Shaping a Minibinder to a DUF3617 Family Protein

An arginine on a β-strand of the target offered a positive charge and hydrogen-bond donors at the edge of a largely nonpolar surface. The target was a DUF3617 family protein from Pseudocitrobacter faecalis, possibly one domain of it, and its partner was a 66-residue minibinder. All structures and binding effects described here were computed, not measured.

Target sequence: MKRVKLAAIFAFTLAGSHSAMALDIQPGEWVRESTGKTTHVCYTEKMVAHLKKISPGNETTKEGCTNKYTKNTDTLLVNETICYKQDTKMHSVVEEKKISDTELRMNIKMDLESGGKKASFNTETVEKFVGKECSEASKGKAQK

Starting binder: MKKIKYIIKDDPGRKSIIEFTNPNDNSEEEILRILEKFYKEYPPDNPNGWVFGQALQEFINFLKAL

Co-folded model of the target and the binder:
């Protein structure tokens, strides 16, 4: 029954509701500008697809850091990370907002305390779509 | 408490805002070393942790530019 396989495939796509809301990033190369500097970023299809698996409120803990996505809609991703390691405390809140298919806005707020000394970093940056193919530079060399 | 604030406008019509405060005069090299330790665990191209990794990258890049 060769028709059964085709019907099963269509039935899965029609009956399988997978309407998970997730930040809708166009896969490809983007540039981020901050302080007159540019960073080339490759948002791969795997990275974008993974966002659809992130449920808001879920926490993961690794190496003393708790990572949580507090919002994940088609236009907004909010990440909160809190780290406690030895004499170091870090609190990070990052917002990625979709302005259009070719523009994202990223807001970063990081607070660090180590050895009783504090520092904080707050920035707003814009990311612009370059094209569907990632350049070698944008693919990010794994550690040097 | 010492604050260092950078507000930069970029043309056309885009502005970048960077605010860095270091009230206890931490060594910038020490802060960078701490951030790079976290960065190894959360690189910006990892699908599971890229958002935090990109934030670390921006802070690291800022400090290296000072």
């Amino acid at each position: 029954m060769k028709r059964v396989k085709l019907a099963a495939i269509f039935a899965f796509t029609l009956a399988g509701s997978h309407s998970a809301m997730a930040l809708d990033i166009q896969p490809g190369e983007w540039v981020r500008e901050s302080t007159g500097k540019t960073t080339h970023v490759c948002y791969t299809e795997k990275m974008v697809a993974h966002l659809k698996k992130i449920s808001p409120g879920n926490e993961t803990t690794k190496e003393g850091c708790t990572n949580k996505y507090t919002k994940n809609t088609d236009t907004l991703l909010v990440n909160e990370t809190i780290c406690y390691k030895q004499d170091t405390k870090m609190h990070s809140v990052v917002e990625e907002k979709k302005i259009s298919d070719t523009e994202l806005r990223m807001n970063i707020k990081m607070d660090l305390e180590s050895g009783g000394k504090k520092a904080s970093f707050n920035t707003e940056t814009v990311e612009k779509f370059v094209g569907k193919e990632c350049s070698e530079a944008s693919k990010g060399k794994a550690q040097k | 408490m010492k604050k260092i604030k950078y507000i930069i406008k970029d043309d056309p019509g885009r502005k970048s805002i960077i605010e860095f405060t270091n009230p206890n005069d931490n060594s910038e090299e020490e802060i960078l070393r701490i951030l790079e330790k976290f960065y190894k665990e959360y690189p910006p191209d990892n699908p599971n942790g890229w958002v935090f990794g990109q934030a670390l990258q921006e802070f690291i890049n800022f400090l290296k530019a000072l």

In the starting model, the binder's second helix met that arginine, target Arg32, through Gln54 and Glu58, and laid nonpolar side chains across the target's sheet. The first helix packed alongside, while the second strand paired with the target strand around Asn122. Every mutation was in the binder, and each mutant was built from, and compared with, the best design so far.

Mutant 1. In p.Asn48Leu/p.Gln54Leu, leucines replaced two amides: Asn48 had hydrogen-bonded to target His50, and Gln54 to target Arg32 and Tyr43. Computationally, the mutant bound comparably to the starting design, which was retained. Leu48 only grazed the target, while Leu54 packed against target Met106. Nonpolar contact may have offset the lost hydrogen bonds.

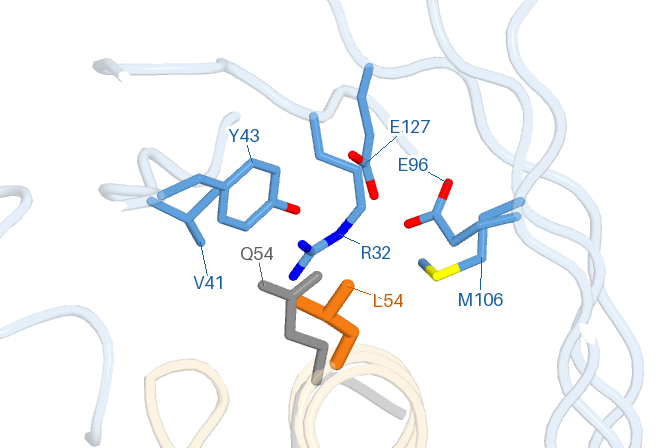
The p.Gln54Leu site near target Arg32, Tyr43 and Met106, with the old side chain gray, the new one orange and target residues blue. In every panel, a dashed line is a polar contact in that particular model; the description keeps to bonds found in a majority of the models.

Mutant 2. Next came p.Asp10Val/p.Glu19Pro/p.Tyr42Trp/p.Leu56Pro. Asp10 had lain near target Glu33, and Glu19 had paired with the backbone of target Asn122. Tyr42 had touched target Lys62 and Cys65, and Leu56 target Met90 and Met110. The variant was predicted to behave as a severely compromised binder, with no reliable placement. Proline lacks a backbone NH, so it plausibly disrupted both strand pairing and the helix.

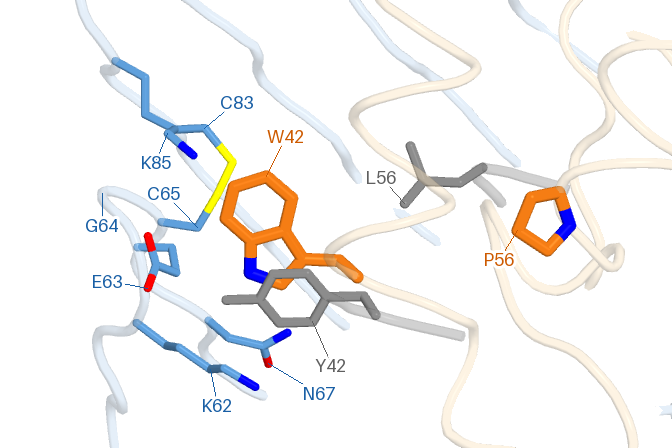
The p.Tyr42Trp/p.Leu56Pro sites, laid onto the earlier pose, with target Lys62, Cys65 and Cys83.

Mutant 3. In p.Phe20Arg/p.Asn26Trp/p.Tyr42Phe/p.Glu58Trp, Phe20 had made little contact, Asn26 had met target Lys117 and Lys118, Tyr42 had hydrogen-bonded to the target Lys62 backbone, and Glu58 had formed a salt bridge with target Arg32. The combination was modelled as affinity-reducing. Both tryptophans packed broadly and Arg20 reached target Ala119, but the salt bridge, the Tyr42 hydrogen bond and the backbone bonds of binder Ile17 disappeared. Added bulk apparently could not replace these polar contacts.

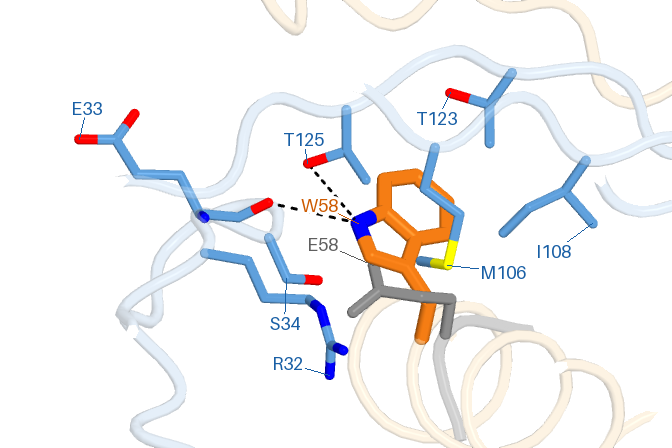
The p.Glu58Trp site with target Arg32, Ser34 and Ile108.

Mutant 4. The pair p.Ile18Asn/p.Val51Ala altered Ile18, which had rested on target Thr35 and Phe121, and Val51, which had sat among target Tyr69, Asn79 and Val94. This mutant was expected to bind about as well as the best design so far and was not kept. Asn18 hydrogen-bonded to target Thr123, and Ala51 retained the valine's neighbors, suggesting that a small side chain sufficed there.

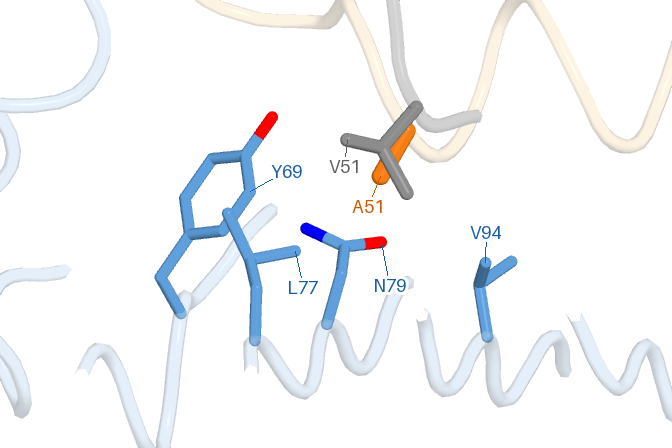
The p.Val51Ala site with target Tyr69, Asn79 and Val94.

Mutant 5. In p.Ile31Phe/p.Asn48Leu/p.Gln54Arg/p.Ala55Gln, Ile31 had touched target Leu112, Asn48 target His50, Gln54 target Arg32 and Tyr43, and Ala55 target Ile108 and Met110. The computed verdict was a large loss, and no dependable complex emerged. Arg54 would have faced another arginine, and Gln55 would have pushed a polar group into a nonpolar patch; either could have contributed.

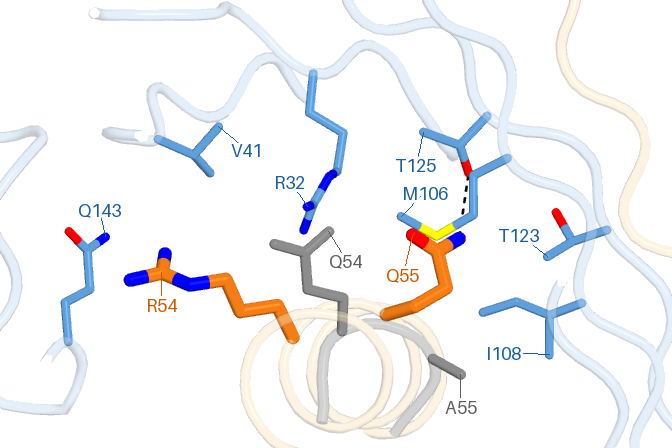
The p.Gln54Arg/p.Ala55Gln sites with target Arg32, Met106 and Ile108.

Mutant 6. The mutations p.Arg14Lys/p.Phe62Ala replaced a loop arginine that had formed a salt bridge with target Glu33 and a helix phenylalanine that had packed on target Phe121. In the computation, this mutant bound more favorably and became the best design so far. The binder shifted: Lys14 hydrogen-bonded to the target Glu33 backbone, and Ala62 touched target Thr35 as well as Phe121. Binder Ile17 changed backbone partners from target Glu124 to Asn122, and binder Ser16 gained hydrogen bonds to target Thr35 and Thr123. Removing the ring may have allowed this new strand register, although neither mutation was tested alone.

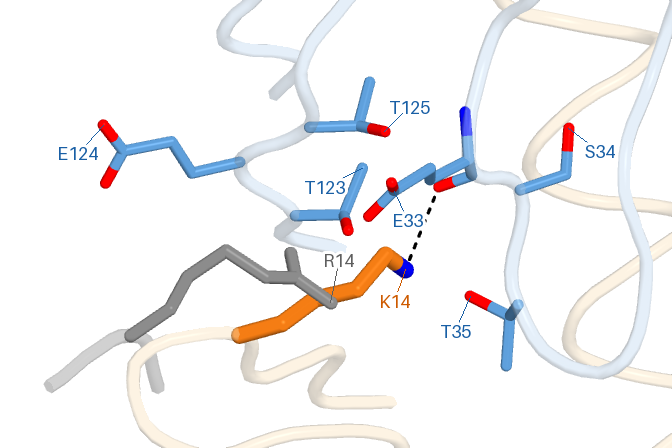
The p.Arg14Lys site with target Glu33, Thr35 and Thr125, the old binder laid onto the new pose.

Mutant 7. In p.Ile18Glu/p.Ile34Thr/p.Asp45Gln/p.Gln57Phe, Ile18 had packed on target Phe121, Ile34 had skirted target Leu112, Asp45 had touched target Gly140, and Gln57 had hydrogen-bonded to target Arg32. The variant behaved as a much poorer binder in the model. Glu18 hydrogen-bonded to target Thr35, and Phe57 packed on target Thr39, but the strand slipped back toward its former register and Ser16 lost its bonds. Placing a charge against target Phe121 may have been costly.

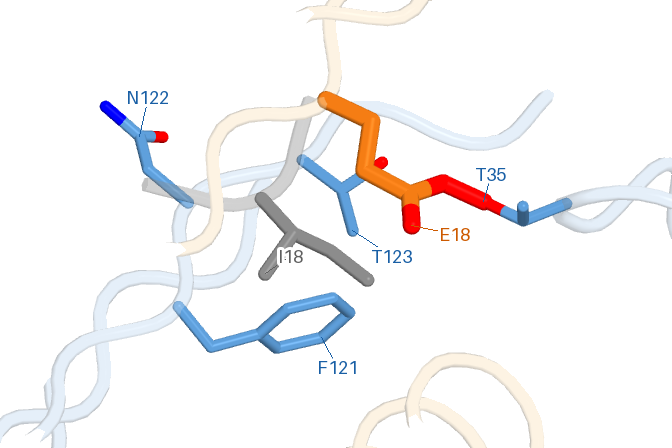
The p.Ile18Glu site with target Thr35, Phe121 and Thr123, the old binder laid onto the new pose.

Mutant 8. The set p.Ile17Val/p.Phe20Tyr/p.Ile34Val/p.Leu35Tyr changed Ile17, paired with target Asn122; Phe20, on target Ala119; and Ile34 and Leu35, both near target Leu112. It was predicted to reduce affinity sharply. Val17 and Tyr20 preserved their contacts and Val34 packed on Leu112, but Tyr35 found no stable target partner. Its ring may have disturbed the seating of the first helix.

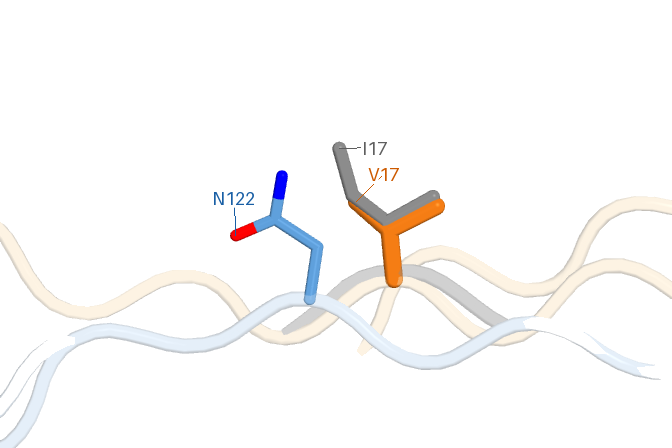
The p.Ile17Val site with target Asn122.

Mutant 9. In p.Glu19Phe/p.Asn24Asp/p.Ile34Tyr/p.Asn61Thr, Glu19 had paired with the target Ser120 backbone, Asn24 and Ile34 had made only glancing contacts, and Asn61 had touched target Ser34 and Lys37. The mutant was expected to bind less avidly than the best design so far. Asp24 gained a salt bridge to target Lys117 and Tyr34 a hydrogen bond to target Ser114, but Thr61 kept only Lys37, and binder Gln54 lost target Tyr43. These contacts did not clearly explain the decline.

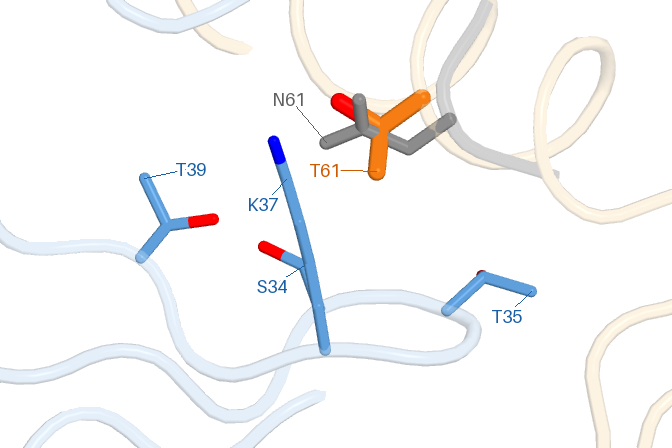
The p.Asn61Thr site with target Ser34 and Lys37.

Mutant 10. The pair p.Gln54Ile/p.Phe59Val put β-branched residues into the second helix, where Gln54 had contacted target Arg32, Tyr43 and Met106, and Phe59 target Met110 and Phe121. The predicted result was a large loss. Ile54 kept only Met106, while Val59 retained both partners. Since leucine had been tolerated at 54, lost hydrogen bonds seemed an incomplete explanation; β-branching may also have strained the helix.

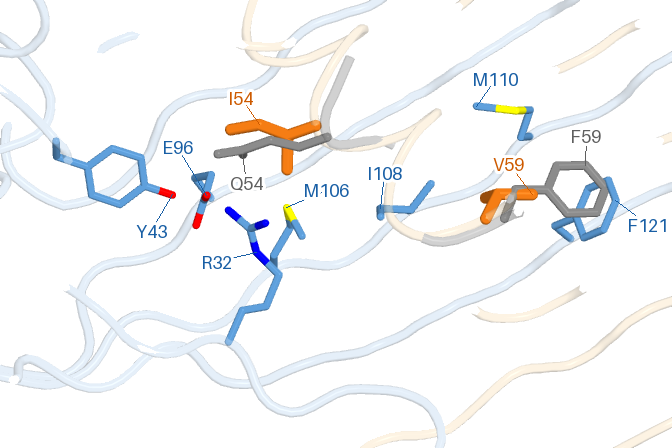
The p.Gln54Ile/p.Phe59Val sites with target Arg32, Tyr43, Met110 and Phe121.

Mutant 11. In p.Glu41Arg/p.Ala55Leu, Glu41 had formed a salt bridge with target Lys85 while lying near target Glu63, and Ala55 had fitted against target Ile108 and Met110. Computationally, binding was far less favorable, and the binder found no credible position. Charge reversal beside Lys85 may have hurt, but the similar result with Gln55 suggested that position 55 had little spare room.

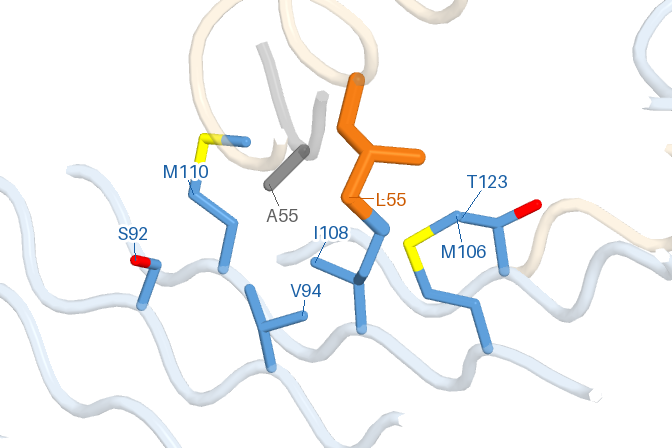
The p.Ala55Leu site with target Val94, Ile108 and Met110.

Mutant 12. The mutations p.Ile17Gly/p.Phe59Met affected the strand residue paired with target Asn122 and the ring lying on target Met110 and Phe121. The variant was modelled as a greatly weakened binder. Met59 additionally reached target Ile108 and Thr123, but the pose moved, Gly17 paired with target Glu124, and Ser16 lost its hydrogen bonds. Flexible glycine probably made the strand harder to hold in register.

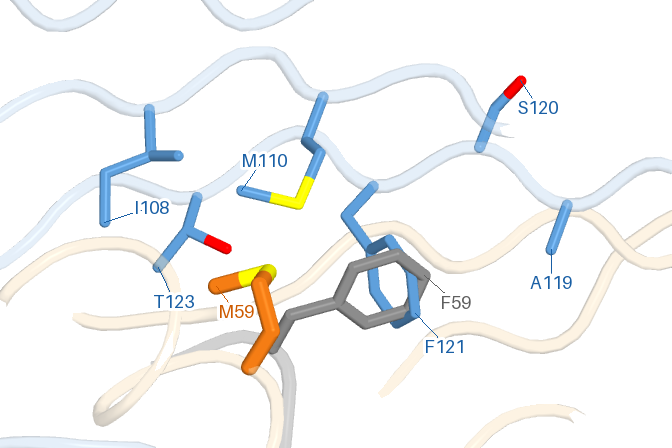
The p.Phe59Met site with target Ile108, Met110 and Phe121.

Mutant 13. In p.Lys14Gly/p.Thr21Glu/p.Trp50Tyr/p.Gln54Ala, Lys14 had bonded to the target Glu33 backbone and Thr21 to that of target Lys118. Trp50 had nestled among target Ile25, Tyr43, Met47 and Leu51, beside the Gln54 bonds to target Arg32 and Tyr43. The combination lowered predicted affinity. Glu21 added a salt bridge to Lys118, and Tyr50 hydrogen-bonded to target Glu96 but lost Ile25. Gly14 and Ala54 gave up their hydrogen bonds. Together, the losses apparently outweighed the gains.

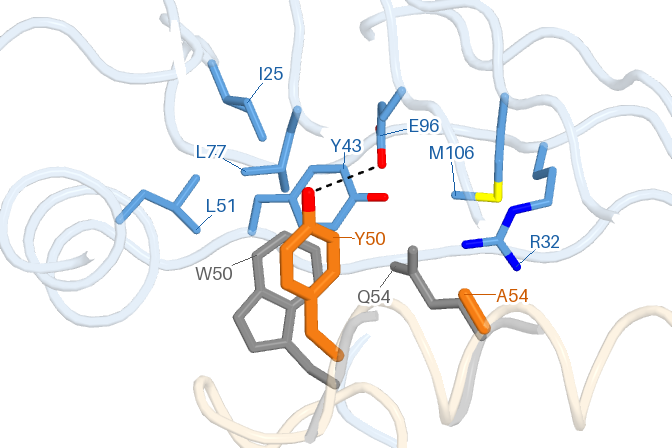
The p.Trp50Tyr/p.Gln54Ala sites with target Ile25, Arg32, Tyr43 and Glu96.

Mutant 14. The pair p.Asp10Glu/p.Gln57Arg replaced residues that had hydrogen-bonded to the target Gly36 backbone and to target Arg32, respectively. The mutant was expected to bind about as well as the best design so far, which stayed in place. Glu10 kept its bond and added contact with target Thr35, while Arg57 had no persistent partner. The Gln57 bond therefore appeared dispensable.

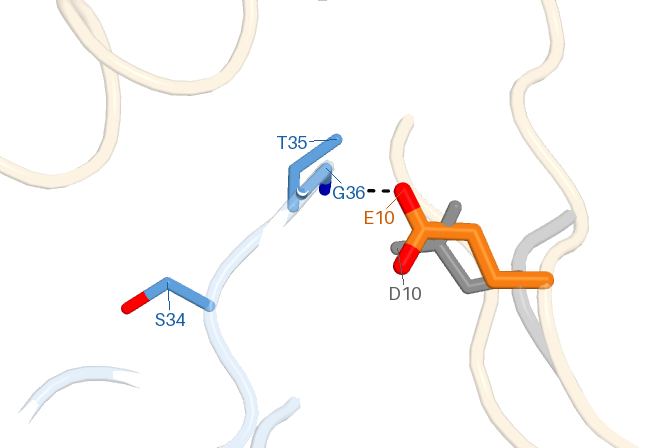
The p.Asp10Glu site with target Thr35 and Gly36.

Mutant 15. In p.Asp11Lys/p.Thr21Glu/p.Ser27Phe/p.Asp45Tyr, Asp11 had lain close to the like-charged target Glu33, Thr21 had paired with target Lys118, Ser27 had brushed target Lys117, and Asp45 had touched target Gly140. The computed verdict was a gain, and all four mutations were carried forward. Lys11 formed a salt bridge with Glu33, Phe27 covered target Lys117, Lys118 and Ala119, and Tyr45 extended to target Lys141. Glu21 kept the threonine's contacts. Relieved repulsion and aromatic packing at the rim were plausible contributors, though none was isolated.

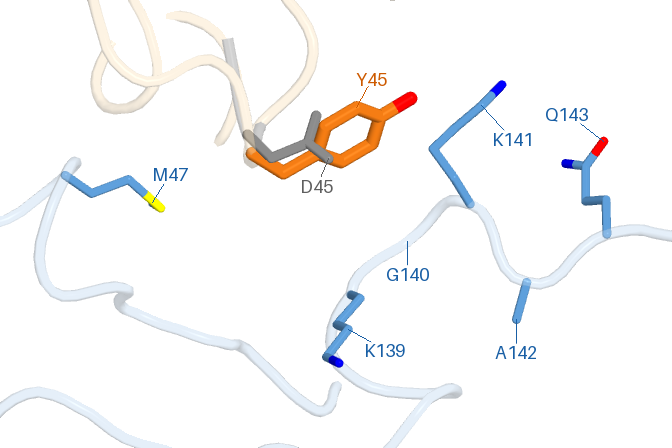
The p.Asp45Tyr site with target Gly140 and Lys141.

Mutant 16. The pair p.Leu35Phe/p.Val51His introduced rings where Leu35 had lightly touched target Met90 and Leu112, and Val51 had packed on target Tyr69, Asn79 and Val94. Computed binding was far less favorable. The pose shifted, neither new residue held a target contact, and binder Ile31 left target Leu112. Crowding was a likely cause, consistent with the earlier Tyr35 and Ala51 mutants.

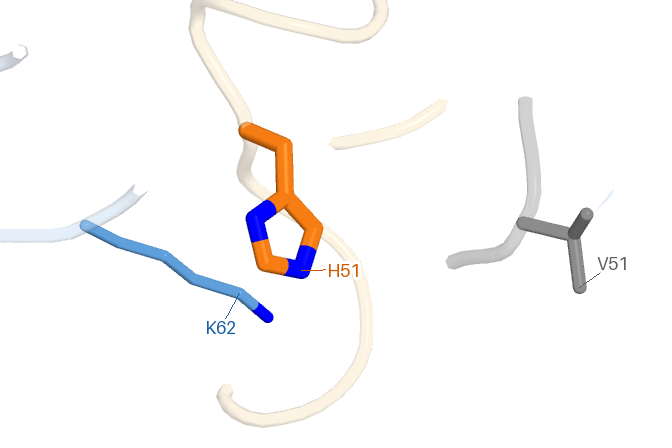
The p.Val51His site with target Lys62, the old binder laid onto the new pose.

Mutant 17. In p.Ser16Thr/p.Glu19Asp/p.Phe27Met/p.Ile34Val, Ser16 had hydrogen-bonded to target Thr35 and Thr123, Glu19 had paired with target Ser120, Phe27 had covered target Lys117 through Ala119, and Ile34 had touched target Leu112. The variant behaved as an equivalent binder in the model and was not adopted. Thr16 preserved the hydroxyl bonds, Asp19 the pairing, and Val34 the packing, while Met27 kept only Lys117. Largely conserved chemistry probably explained the tolerance.

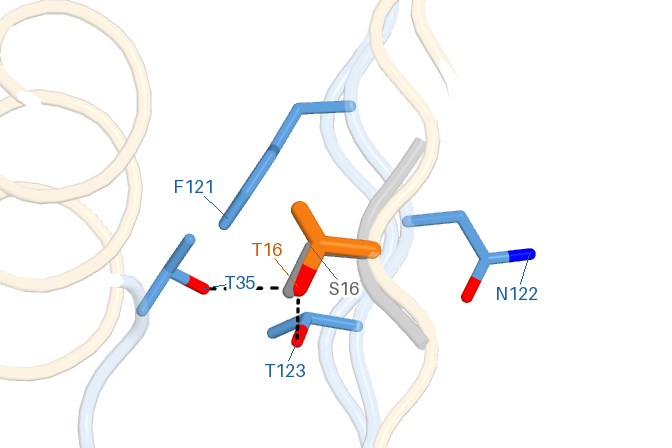
The p.Ser16Thr site with target Thr35, Phe121 and Thr123.

Mutant 18. The mutations p.Ala55Gly/p.Phe59Val shortened Ala55, on target Ile108 and Met110, and Phe59, on target Met110 and Phe121. The change was predicted to be affinity-neutral and was not kept. Gly55 made only faint contact, Val59 retained both partners, and binder Leu35 now reached Phe121, perhaps compensating. Tolerance of Val59 cast suspicion on Ile54 in mutant 10, although the backgrounds differed.

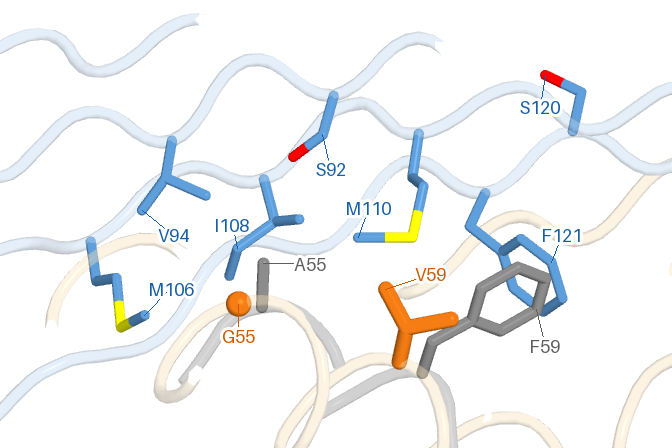
The p.Ala55Gly/p.Phe59Val sites with target Ile108, Met110 and Phe121.

Mutant 19. In p.Lys15Arg/p.Ile17Met, Lys15 had scarcely reached the target strand around Thr123, and Ile17 had paired with target Asn122. The mutant was expected to bind about as avidly as the best design so far and did not replace it. Contacts were unchanged, presumably because position 15 was peripheral and position 17 bound through its backbone.

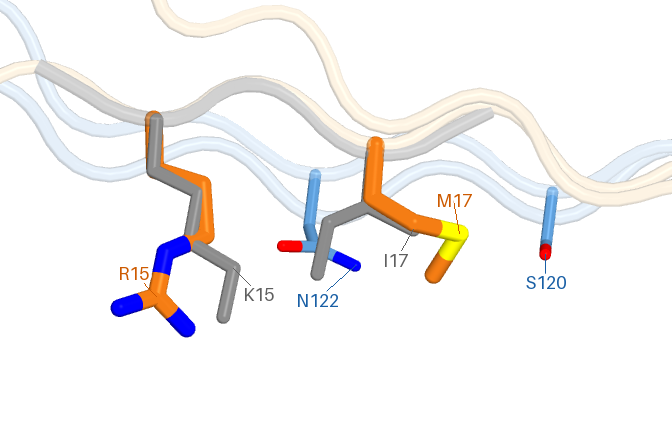
The p.Lys15Arg/p.Ile17Met sites with target Ser120 and Asn122.

The overall best was mutant 15, carrying p.Asp11Lys/p.Arg14Lys/p.Thr21Glu/p.Ser27Phe/p.Asp45Tyr/p.Phe62Ala. It was predicted to bind far better than the starting design, with a confidently modelled interface.

Final binder: MKKIKYIIKDKPGKKSIIEFENPNDNFEEEILRILEKFYKEYPPYNPNGWVFGQALQEFINALKAL

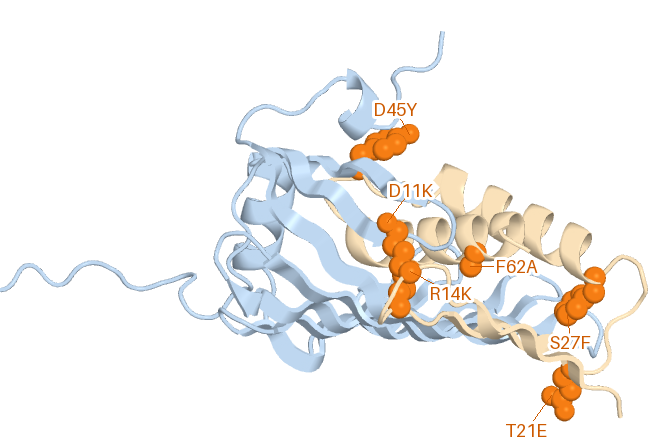
The final complex, with the target pale blue, the binder pale orange and side chains that differ from the start shown as orange spheres.

The predictions favored a binder that covered the target's sheet with nonpolar side chains: Trp50 near target Tyr43 and Met47, Phe38 and Phe52 near target Cys83 and Met90, and Leu56 and Phe59 on target Met110. Binder positions 51 and 55 suited small residues, and the preferred pose had alanine at 62. Glu58 and Gln54 complemented target Arg32, although leucine was tolerated at 54.

The models also favored a strand paired through binder residues 17, 19 and 21 with target Asn122, Ser120 and Lys118, supported by a hydroxyl at 16. At the rim, the best design placed lysines at 11 and 14 near target Glu33 and aromatic rings at 27 and 45 against target lysines. Although always tested alongside other mutations, the features to avoid appeared to be proline in the paired strand or second helix, glycine at 17, rings at 35 or 51, anything larger than alanine at 55, and loss of the acid at 58.